Substitutions in an antibody Fv against a nuclear transport factor 2 family protein

The target is a nuclear transport factor 2 family protein from Weeksellaceae: MTEIDLTGIQKIVETATKFLEELKEFAPFGLIFKNGEWIDLATYDDSMDSDKMKSFLIETIVKDFEHETTKFGAVCVNATIKNVGDVIIIYNTSNGKDWYELVYKYEIRGNSVDIIMKNVKY

The starting binder is an antibody Fv with a heavy chain (HC) and a light chain (LC): VH: QVQLVQSGAEVKKPGSSVKVSCKASGYYFALFGMSWVRQAPGQGLEYLGYINTLKDKTNYNDKFKGRVTITADKSTSTAYMELSSLRSEDTAVYYCARRWKQGGSLIIDVWGQGTMVTVSS VL: DVVMTQSPLSLPVTLGQPASISCRSSQSLLKSDGNNYLYWFQQRPGQSPRRLIYKATNRISGVPDRFSGSGSGTDFTLKISRVEAEDVGVYYCMQSIQDLLTFGQGTKLEIK

Predicted complex (target, then binder):
Amino acid sequence: MTEIDLTGIQKIVETATKFLEELKEFAPFGLIFKNGEWIDLATYDDSMDSDKMKSFLIETIVKDFEHETTKFGAVCVNATIKNVGDVIIIYNTSNGKDWYELVYKYEIRGNSVDIIMKNVKY
Amino acid sequence: QVQLVQSGAEVKKPGSSVKVSCKASGYYFALFGMSWVRQAPGQGLEYLGYINTLKDKTNYNDKFKGRVTITADKSTSTAYMELSSLRSEDTAVYYCARRWKQGGSLIIDVWGQGTMVTVSS
Amino acid sequence: DVVMTQSPLSLPVTLGQPASISCRSSQSLLKSDGNNYLYWFQQRPGQSPRRLIYKATNRISGVPDRFSGSGSGTDFTLKISRVEAEDVGVYYCMQSIQDLLTFGQGTKLEIK
């Protein structure tokens, strides 16, 4: 896992945490590192449910890797896993082909969000 | 980082048109929307309308019906607002602002620096 | 169209004292999801507007905790518990219950 990968994961978790603090929810969103820049992704289409948003963002990132200027991509989703609770799931890739999953358990406590457990196995 | 950089100030005569540009960086331009808001000197904020860049759909404030056109160029990550048949009361600072949704929440989060448009005879 | 009405329009405040700004809408901003689609923005002199409060009560990250929002339905309030010199500017409420957004007239906060 490269320095870019670690930075990208940290950034997407920070963004998810801010959404949860400010909005108490979030829909799937993404992040890429391209041409030396961090670039946010989201969808502005109300007709998509969360599964469609996730798939659309993953497909967008996969296509973007075809240009060979992208070094990292991730899609972040909000989910609830039976017997685990509320989690942030980070689907991430360094090449657009091999995708990995990170699962972070969180709790909302008033106006703050605590990451209770990282790298949850389920 | 997300930035919106607008074109420079303009001085226009009544009856002419103005086209203001807003260049975006730091986000995937095609997936977000763009709002345009104006502010006459010493006055409040007034919403002109927006474009959904992904679907290339626009929605305009009826007050400006037939005079405002909002477009986006995905290849240059640039949004445009054109206001025609200019009047002296159109003198204002014109802002672009990123528009999108997160869940059920509408977000207007990043604003351009503003473009002063002066309409005088 | 949803009309947004702010009061006062001019608010001189002694440094360190509280400030309160009222915003009223011509229609309820409360949706069935339990959220009020009312937002507060700050515009410092010579700057573009910036976000303060989303959904009536939710403070944006980086906004000092001396700012708080309250209210529901048609009546909303922005409070600053202790005004600081950097708080000078114009404050706007905005509705997002409709796709075409409307703003209040603005409240100019000044240190007297």
């Amino acid at each position: 896992m490269t320095e870019i990968d670690l930075t990208g994961i940290q950034k997407i978790v920070e963004t998810a945490t801010k959404f949860l603090e400010e909005l108490k929810e979030f829909a799937p969103f993404g992040l890429i590192f391209k041409n030396g820049e961090w670039i946010d992704l989201a969808t502005y289409d109300d007709s998509m449910d969360s599964d469609k948003m996730k798939s659309f963002l993953i497909e967008t990132i996969v296509k973007d890797f075809e240009h060979e200027t992208t070094k990292f991509g991730a899609v972040c989703v909000n989910a609830t896993i039976k017997n685990v609770g509320d989690v942030i799931i980070i689907y991430n890739t360094s090449n657009g082909k091999d995708w990995y999953e990170l699962v972070y358990k969180y709790e909302i406590r008033g106006n703050s969000v605590d990451i209770i457990m990282k790298n949850v196995k389920y | 980082q997300v930035q919106l950089v607008q074109s420079g100030a303009e001085v226009k005569k009544p009856g002419s048109s103005v086209k203001v540009s807003c260049k975006a960086s730091g986000y995937y331009f095609a997936l977000f929307g763009m709002s345009w808001v104006r502010q006459a000197p010493g006055q409040g904020l007034e919403y002109l309308g927006y474009i959904n860049t992904l679907k290339d759909k626009t929605n305009y404030n009826d007050k400006f019906k037939g005079r405002v056109t909002i477009t986006a160029d995905k290849s240059t990550s640039t949004a445009y607002m054109e206001l025609s048949s200019l009047r002296s009361e159109d003198t204002a600072v014109y802002y672009c602002a990123r528009r999108w949704k997160q869940g059920g929440s509408l977000i207007i989060d990043v604003w351009g620096q503003g473009t002063m448009v002066t309409v005088s005879s | 169209d949803v009309v947004m009405t702010q009061s006062p329009l001019s608010l001189p405040v002694t440094l360190g004292q509280p400030a309160s700004i009222s915003c009223r809408s011509s229609q309820s901003l409360l949706k069935s999801d339990g959220n009020n689609y009312l937002y507060w923005f700050q515009q410092r002199p010579g700057q573009s507007p910036r976000r303060l409060i989303y959904k009536a009560t939710n403070r944006i990250s980086g906004v000092p905790d001396r700012f708080s929002g309250s209210g529901s339905g048609t009546d909303f309030t922005l409070k600053i518990s202790r005004v600081e010199a950097e708080d000078v500017g114009v404050y706007y409420c905005m509705q997002s219950i409709q796709d075409l957004l409307t703003f209040g007239q603005g409240t100019k906060l000044e240190i007297k």

The site has a helical stretch and adjoining loop, from target K18 to A27, that mix hydrophobic side chains with the acidic E22 and E25. It also takes in a strand carrying target D40 and L41, the following loop with Y44, D45 and D46, and a helix bearing F56 and T60.

Binder residues carry HC or LC and are numbered sequentially along each chain, not by an antibody convention. Every structure here, and every gain, loss or lack of change, is computed rather than measured.

Round 1. Does the HC W100F variant, altered in CDR-H3, gain or lose predicted affinity compared with the starting design? Result: It gains predicted affinity. The tryptophan lies against target F19 and A42, while the smaller phenylalanine keeps only F19. Elsewhere, HC Y50 meets target Y44, HC R98 forms a salt bridge with target D40, and LC K55 hydrogen bonds to the backbone of target L23. A smaller ring may let the surrounding loops settle closer. The substitution is carried forward.

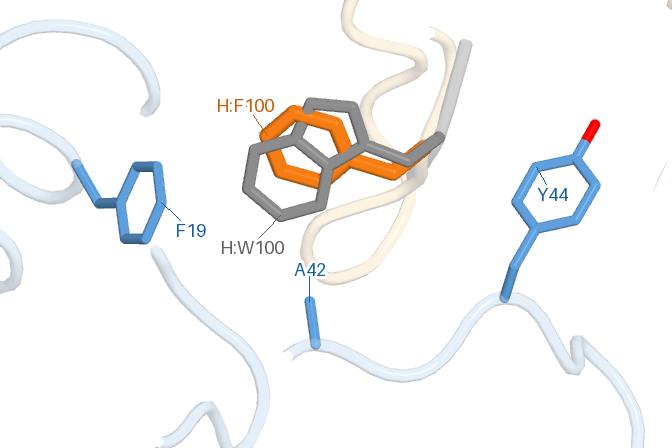
HC W100F is shown with the old side chain in gray, the new one in orange, and target F19, A42 and Y44 in blue. Dashes in these pictures mark polar contacts in a single prediction; the text follows the consensus of the predictions, so the two can differ.

Round 2. True or false: HC F100Q, at the same position, strengthens predicted binding. Result: True, predicted binding improves. Phenylalanine rests on target F19, whereas glutamine only grazes F19, A42 and Y44. HC L54 picks up target F56, and HC Q102 stops packing against target A27. Taken together, the two rounds suggest that aromatic bulk here costs more than its packing returns. The glutamine variant becomes the best design so far.

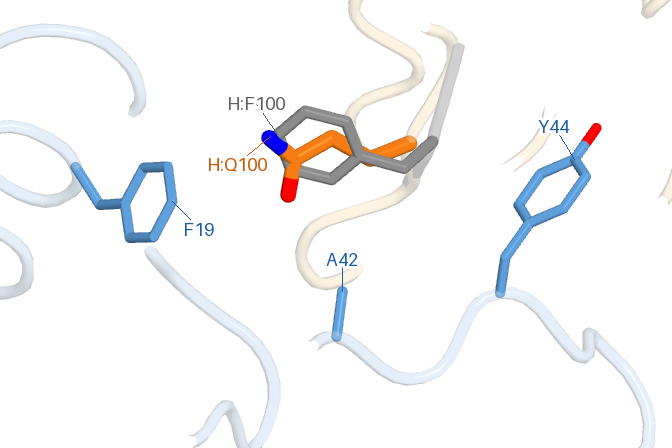
HC F100Q is shown with target F19, A42 and Y44.

Round 3. Is HC G33Y, in CDR-H1, harmful or helpful to predicted binding? Result: Very harmful, apparently. The glycine just brushes target Y44, and with tyrosine the antibody cannot be placed reliably on the target. A large ring probably finds no room where there was only a hydrogen atom. Glycine stays.

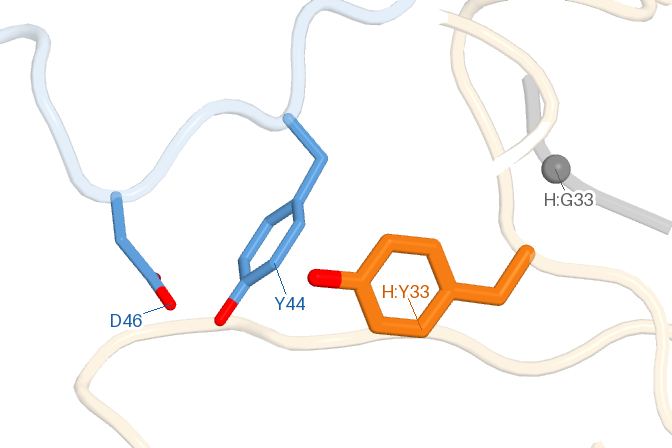
HC G33Y is shown with target Y44 and D46.

Round 4. Does the HC S105D variant, altered in CDR-H3, lose predicted affinity? Result: Yes, the predicted loss is large. The serine sits against target L23 and hydrogen bonds to target E25 through both its backbone and its side chain. The aspartate variant has no dependable binding arrangement. A likely reason is that it trades a hydroxyl donor for a negative charge beside the negative E25. Serine is retained.

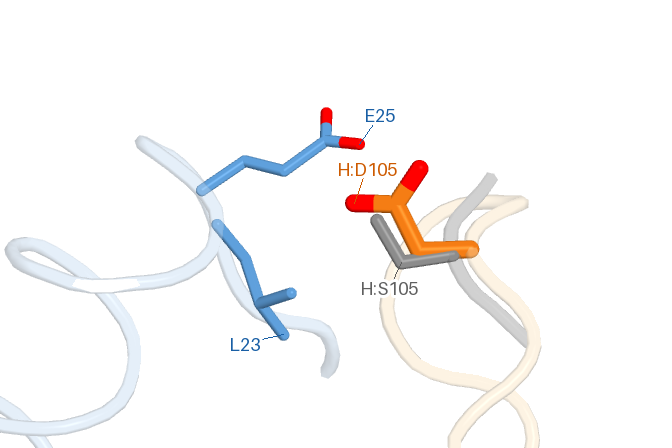
HC S105D is shown with target L23 and E25.

Round 5. Explain whether the HC S105P variant gains or loses predicted affinity compared with the best design so far. Result: It loses a great deal of predicted affinity. Where serine engages target L23 and E25, proline leaves the docking uncertain. It has neither a hydroxyl nor a backbone NH to offer E25, and its ring restricts the loop, so either lost bonding or altered shape could be responsible. The substitution is dropped.

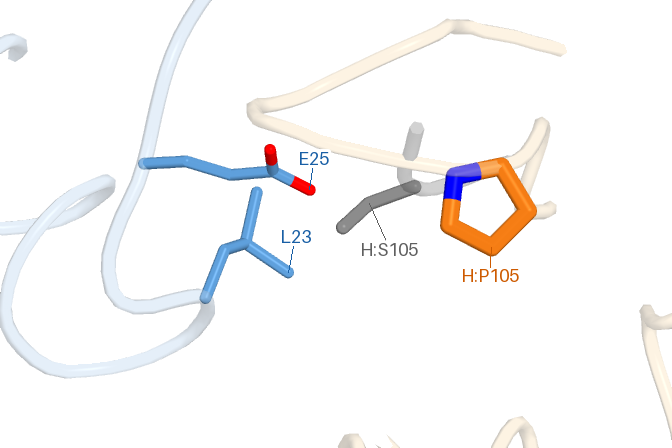
HC S105P is overlaid on the earlier design's pose, with target L23 and E25.

Round 6. True or false: HC L31R, in CDR-H1, strengthens predicted binding. Result: False; predicted binding is essentially unchanged. Leucine contacts target L41 and F56, and its backbone hydrogen bonds to that of target Y44. Arginine keeps L41 and F56, plausibly through its long aliphatic stem, and loses the backbone bond, but it also touches target A42 and hydrogen bonds to target T60. LC Y54 and LC K55 gain packing with target E22 and L23, respectively. The added contacts bring no clear advantage, and leucine stays.

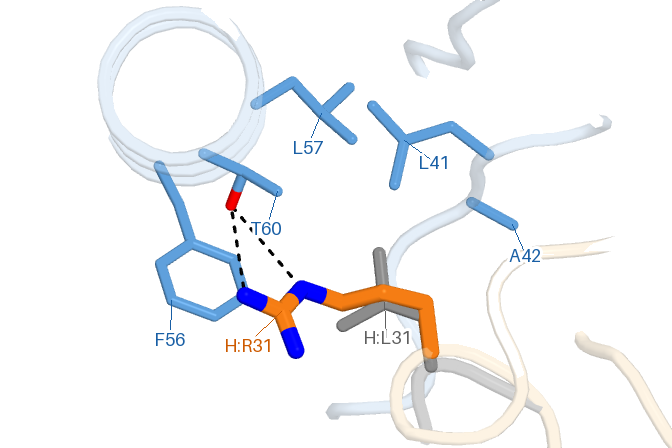
HC L31R is shown with target L41, A42, F56, L57 and T60.

Round 7. Is HC S105L, back in CDR-H3, harmful or helpful to predicted binding? Result: Strongly harmful, by the prediction. Leucine might seem a good partner for target L23, which the serine touches, yet no trustworthy complex emerges. Aspartate, proline and leucine differ widely, but all remove the small hydroxyl side chain that bonds to target E25. That shared loss is the simplest inference, and serine remains.

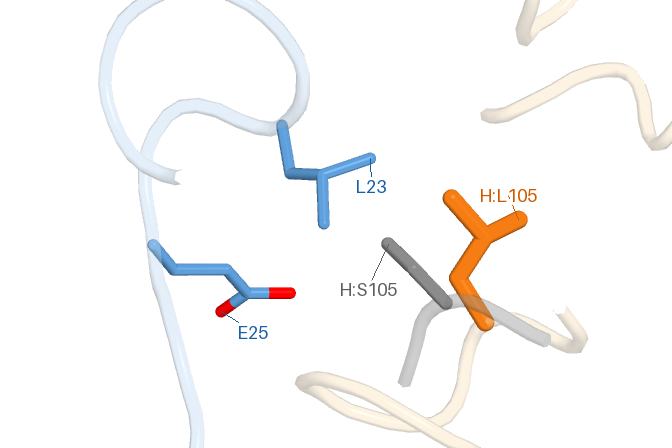
HC S105L is shown with target L23 and E25.

Round 8. Does the LC N58A variant, altered in CDR-L2, lose predicted affinity? Result: No, predicted affinity is about the same. Asparagine lies against target E22 and hydrogen bonds to its backbone. Alanine keeps the packing without the bond. That bond seems to be worth little, perhaps because water can satisfy the same groups. With no clear gain, the design keeps asparagine.

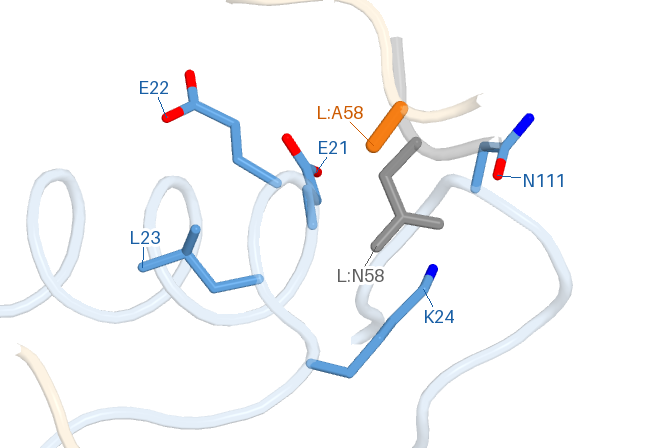
LC N58A is shown with target E21, E22, L23, K24 and N111.

Round 9. Explain whether HC G103W, in CDR-H3, raises or lowers predicted affinity compared with the best design so far. Result: It lowers predicted affinity sharply. The glycine makes only glancing contact with target E25, F26 and A27, and the tryptophan variant has no reliable placement. The indole may crowd this target loop, or CDR-H3 may need glycine's flexibility to turn. Light contact need not mean spare room. Glycine is kept.

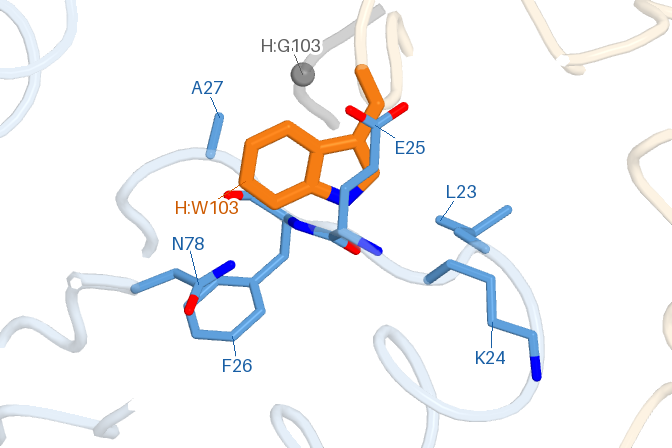
HC G103W is overlaid on the earlier design's pose, with target L23 through A27 and N78.

Round 10. True or false: HC G26V, in CDR-H1, strengthens predicted binding. Result: False; predicted binding gets much weaker. The glycine forms a backbone-to-backbone hydrogen bond with target D40, and with valine the bound arrangement becomes uncertain. Such a bond needs the main chains to approach closely, which a branched side chain could hinder through bulk or altered backbone angles. Valine is set aside.

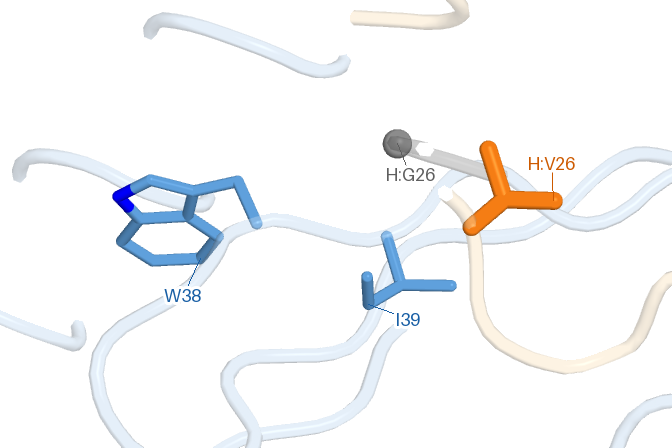
HC G26V is overlaid on the earlier design's pose, with target W38 and I39.

Round 11. Is HC Y27R, at the next CDR-H1 position, harmful or helpful to predicted binding? Result: Harmful, apparently, and by a wide margin. Tyrosine rests against target D40. Arginine could in principle pair with that acid, but the variant yields no convincing complex. The flat ring may supply a fit, or support for the loop, that a flexible charged chain cannot. Tyrosine stays.

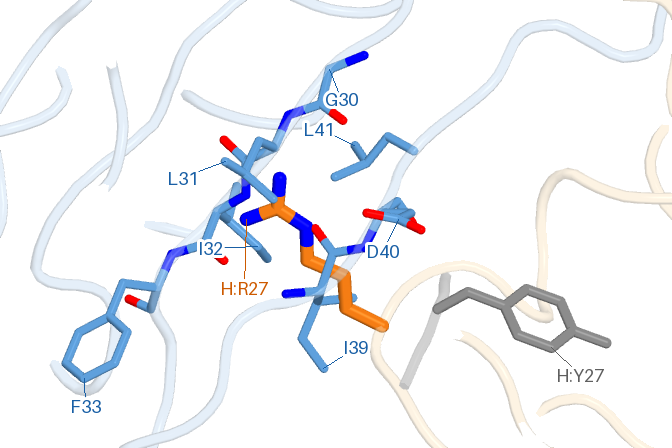
HC Y27R is overlaid on the earlier design's pose, with target residues including I32, I39, D40 and L41.

Round 12. Does the HC T53V variant, altered in CDR-H2, lose predicted affinity? Result: No, it gains predicted affinity. Neither residue touches the target consistently, and the substitution simply swaps a hydroxyl for a methyl group. LC Y54, in the framework, gains contact with target E22. The effect is presumably indirect, as the contacts do not explain it. Valine joins HC Q100 in the best design so far.

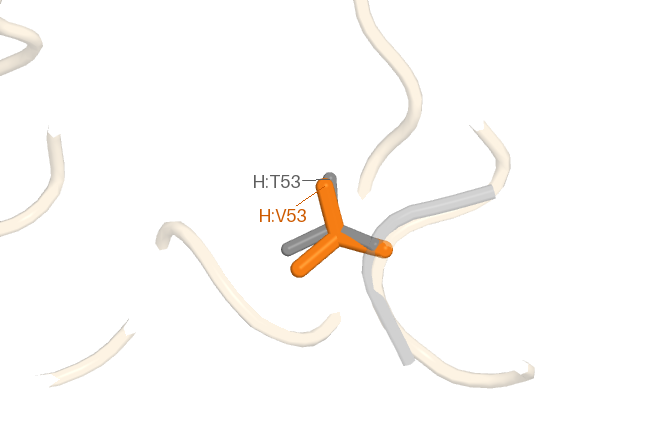
HC T53V is shown with no target residue close enough to be drawn.

Round 13. Does the HC I107L variant, altered in CDR-H3, gain or lose predicted affinity compared with the best design so far? Result: Neither; predicted affinity is roughly conserved. Both isomers lie against target L23, although the contact between LC Y54 and target E22 disappears. Either branching pattern seems to serve this hydrophobic spot. Isoleucine is retained.

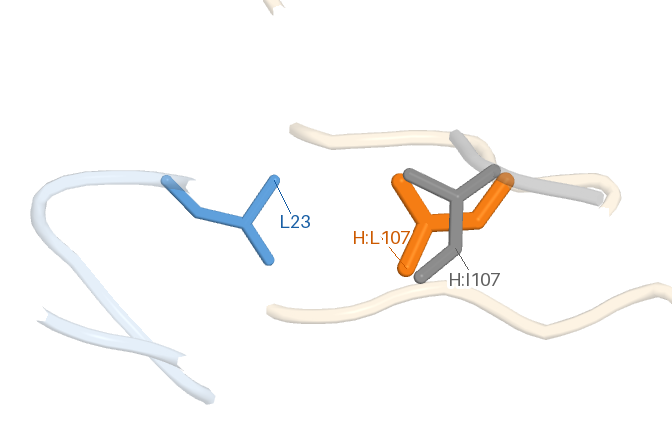
HC I107L is shown with target L23.

Round 14. True or false: LC S96A, in CDR-L3, strengthens predicted binding. Result: True, binding is predicted to improve. Neither serine nor alanine has a lasting contact with the target, but HC L54 now rests on target T43 and Y44. Removing the hydroxyl might adjust how the antibody's loops sit together, though the contacts do not reveal how. Alanine is carried forward.

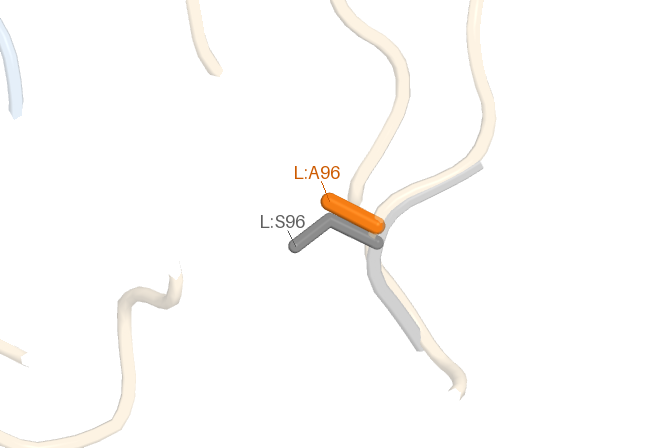
LC S96A is shown with no target residue near enough to be drawn.

Round 15. Is LC S61R, in CDR-L2, harmful or helpful to predicted binding? Result: Neither, apparently. Serine touches target K18 and hydrogen bonds through its backbone to target E22. Arginine preserves these interactions and adds salt bridges with target E14 and E21 and a hydrogen bond to target T17. However, LC R51 now lies close to the similarly charged target K18. That repulsion, or the cost of ordering and desolvating arginine, may offset the new bonds. Serine stays.

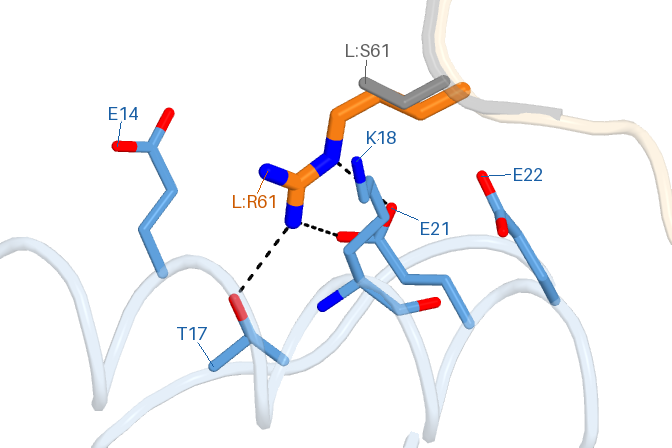
LC S61R is shown with target E14, T17, K18, E21 and E22.

The best design overall comes from round 14. It carries HC W100Q (reached through phenylalanine), HC T53V and LC S96A. Its interface is modelled with confidence, and it is predicted to bind far better than the starting design.

Its sequence is: VH: QVQLVQSGAEVKKPGSSVKVSCKASGYYFALFGMSWVRQAPGQGLEYLGYINVLKDKTNYNDKFKGRVTITADKSTSTAYMELSSLRSEDTAVYYCARRQKQGGSLIIDVWGQGTMVTVSS VL: DVVMTQSPLSLPVTLGQPASISCRSSQSLLKSDGNNYLYWFQQRPGQSPRRLIYKATNRISGVPDRFSGSGSGTDFTLKISRVEAEDVGVYYCMQAIQDLLTFGQGTKLEIK

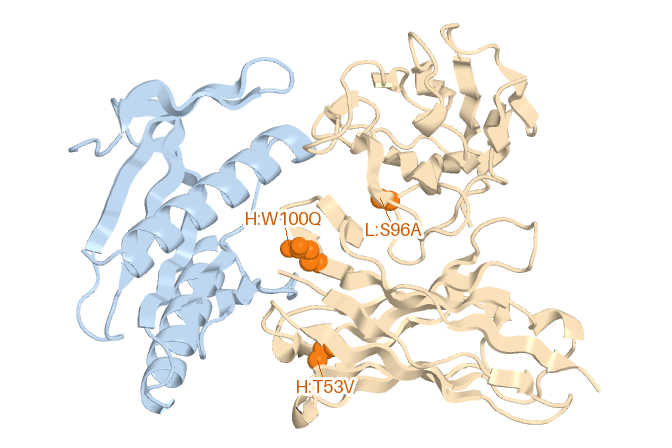
The whole final complex is shown with the target in pale blue, the binder in pale orange, and the side chains that differ from the start as orange spheres.

What, then, does this target want from a binder? Along its strand, the predictions favor glycine at HC 26 for backbone pairing with target D40, and tyrosine at HC 27 lying against the same residue. HC Y28, HC L31 and HC F32 cover the hydrophobic surface around target L41, with arginine also tolerated at HC 31. At the loop around target E25, they favor small residues: glycine at HC 103 and a hydrogen-bonding serine at HC 105.

Other contacts feature in the final model but are untested by substitution. HC R98, HC K55 and HC K101 pair with target D40, D45 and D46, respectively, while LC R51 and LC K55 pair with target E22 and E25. CDR-H2 and CDR-H3 gather around target Y44, and HC Q102 lies against target F19, L23 and F26.

The predicted gains come from glutamine in place of an aromatic ring at HC 100, and from small nonpolar side chains at HC 53 and LC 96, outside the direct interface. The predictions argue against adding bulk at HC G26, HC G33 or HC G103, putting arginine at HC 27, or giving up the serine at HC 105. They also give no clear reward for the extra contacts that arginine makes at HC 31 or LC 61.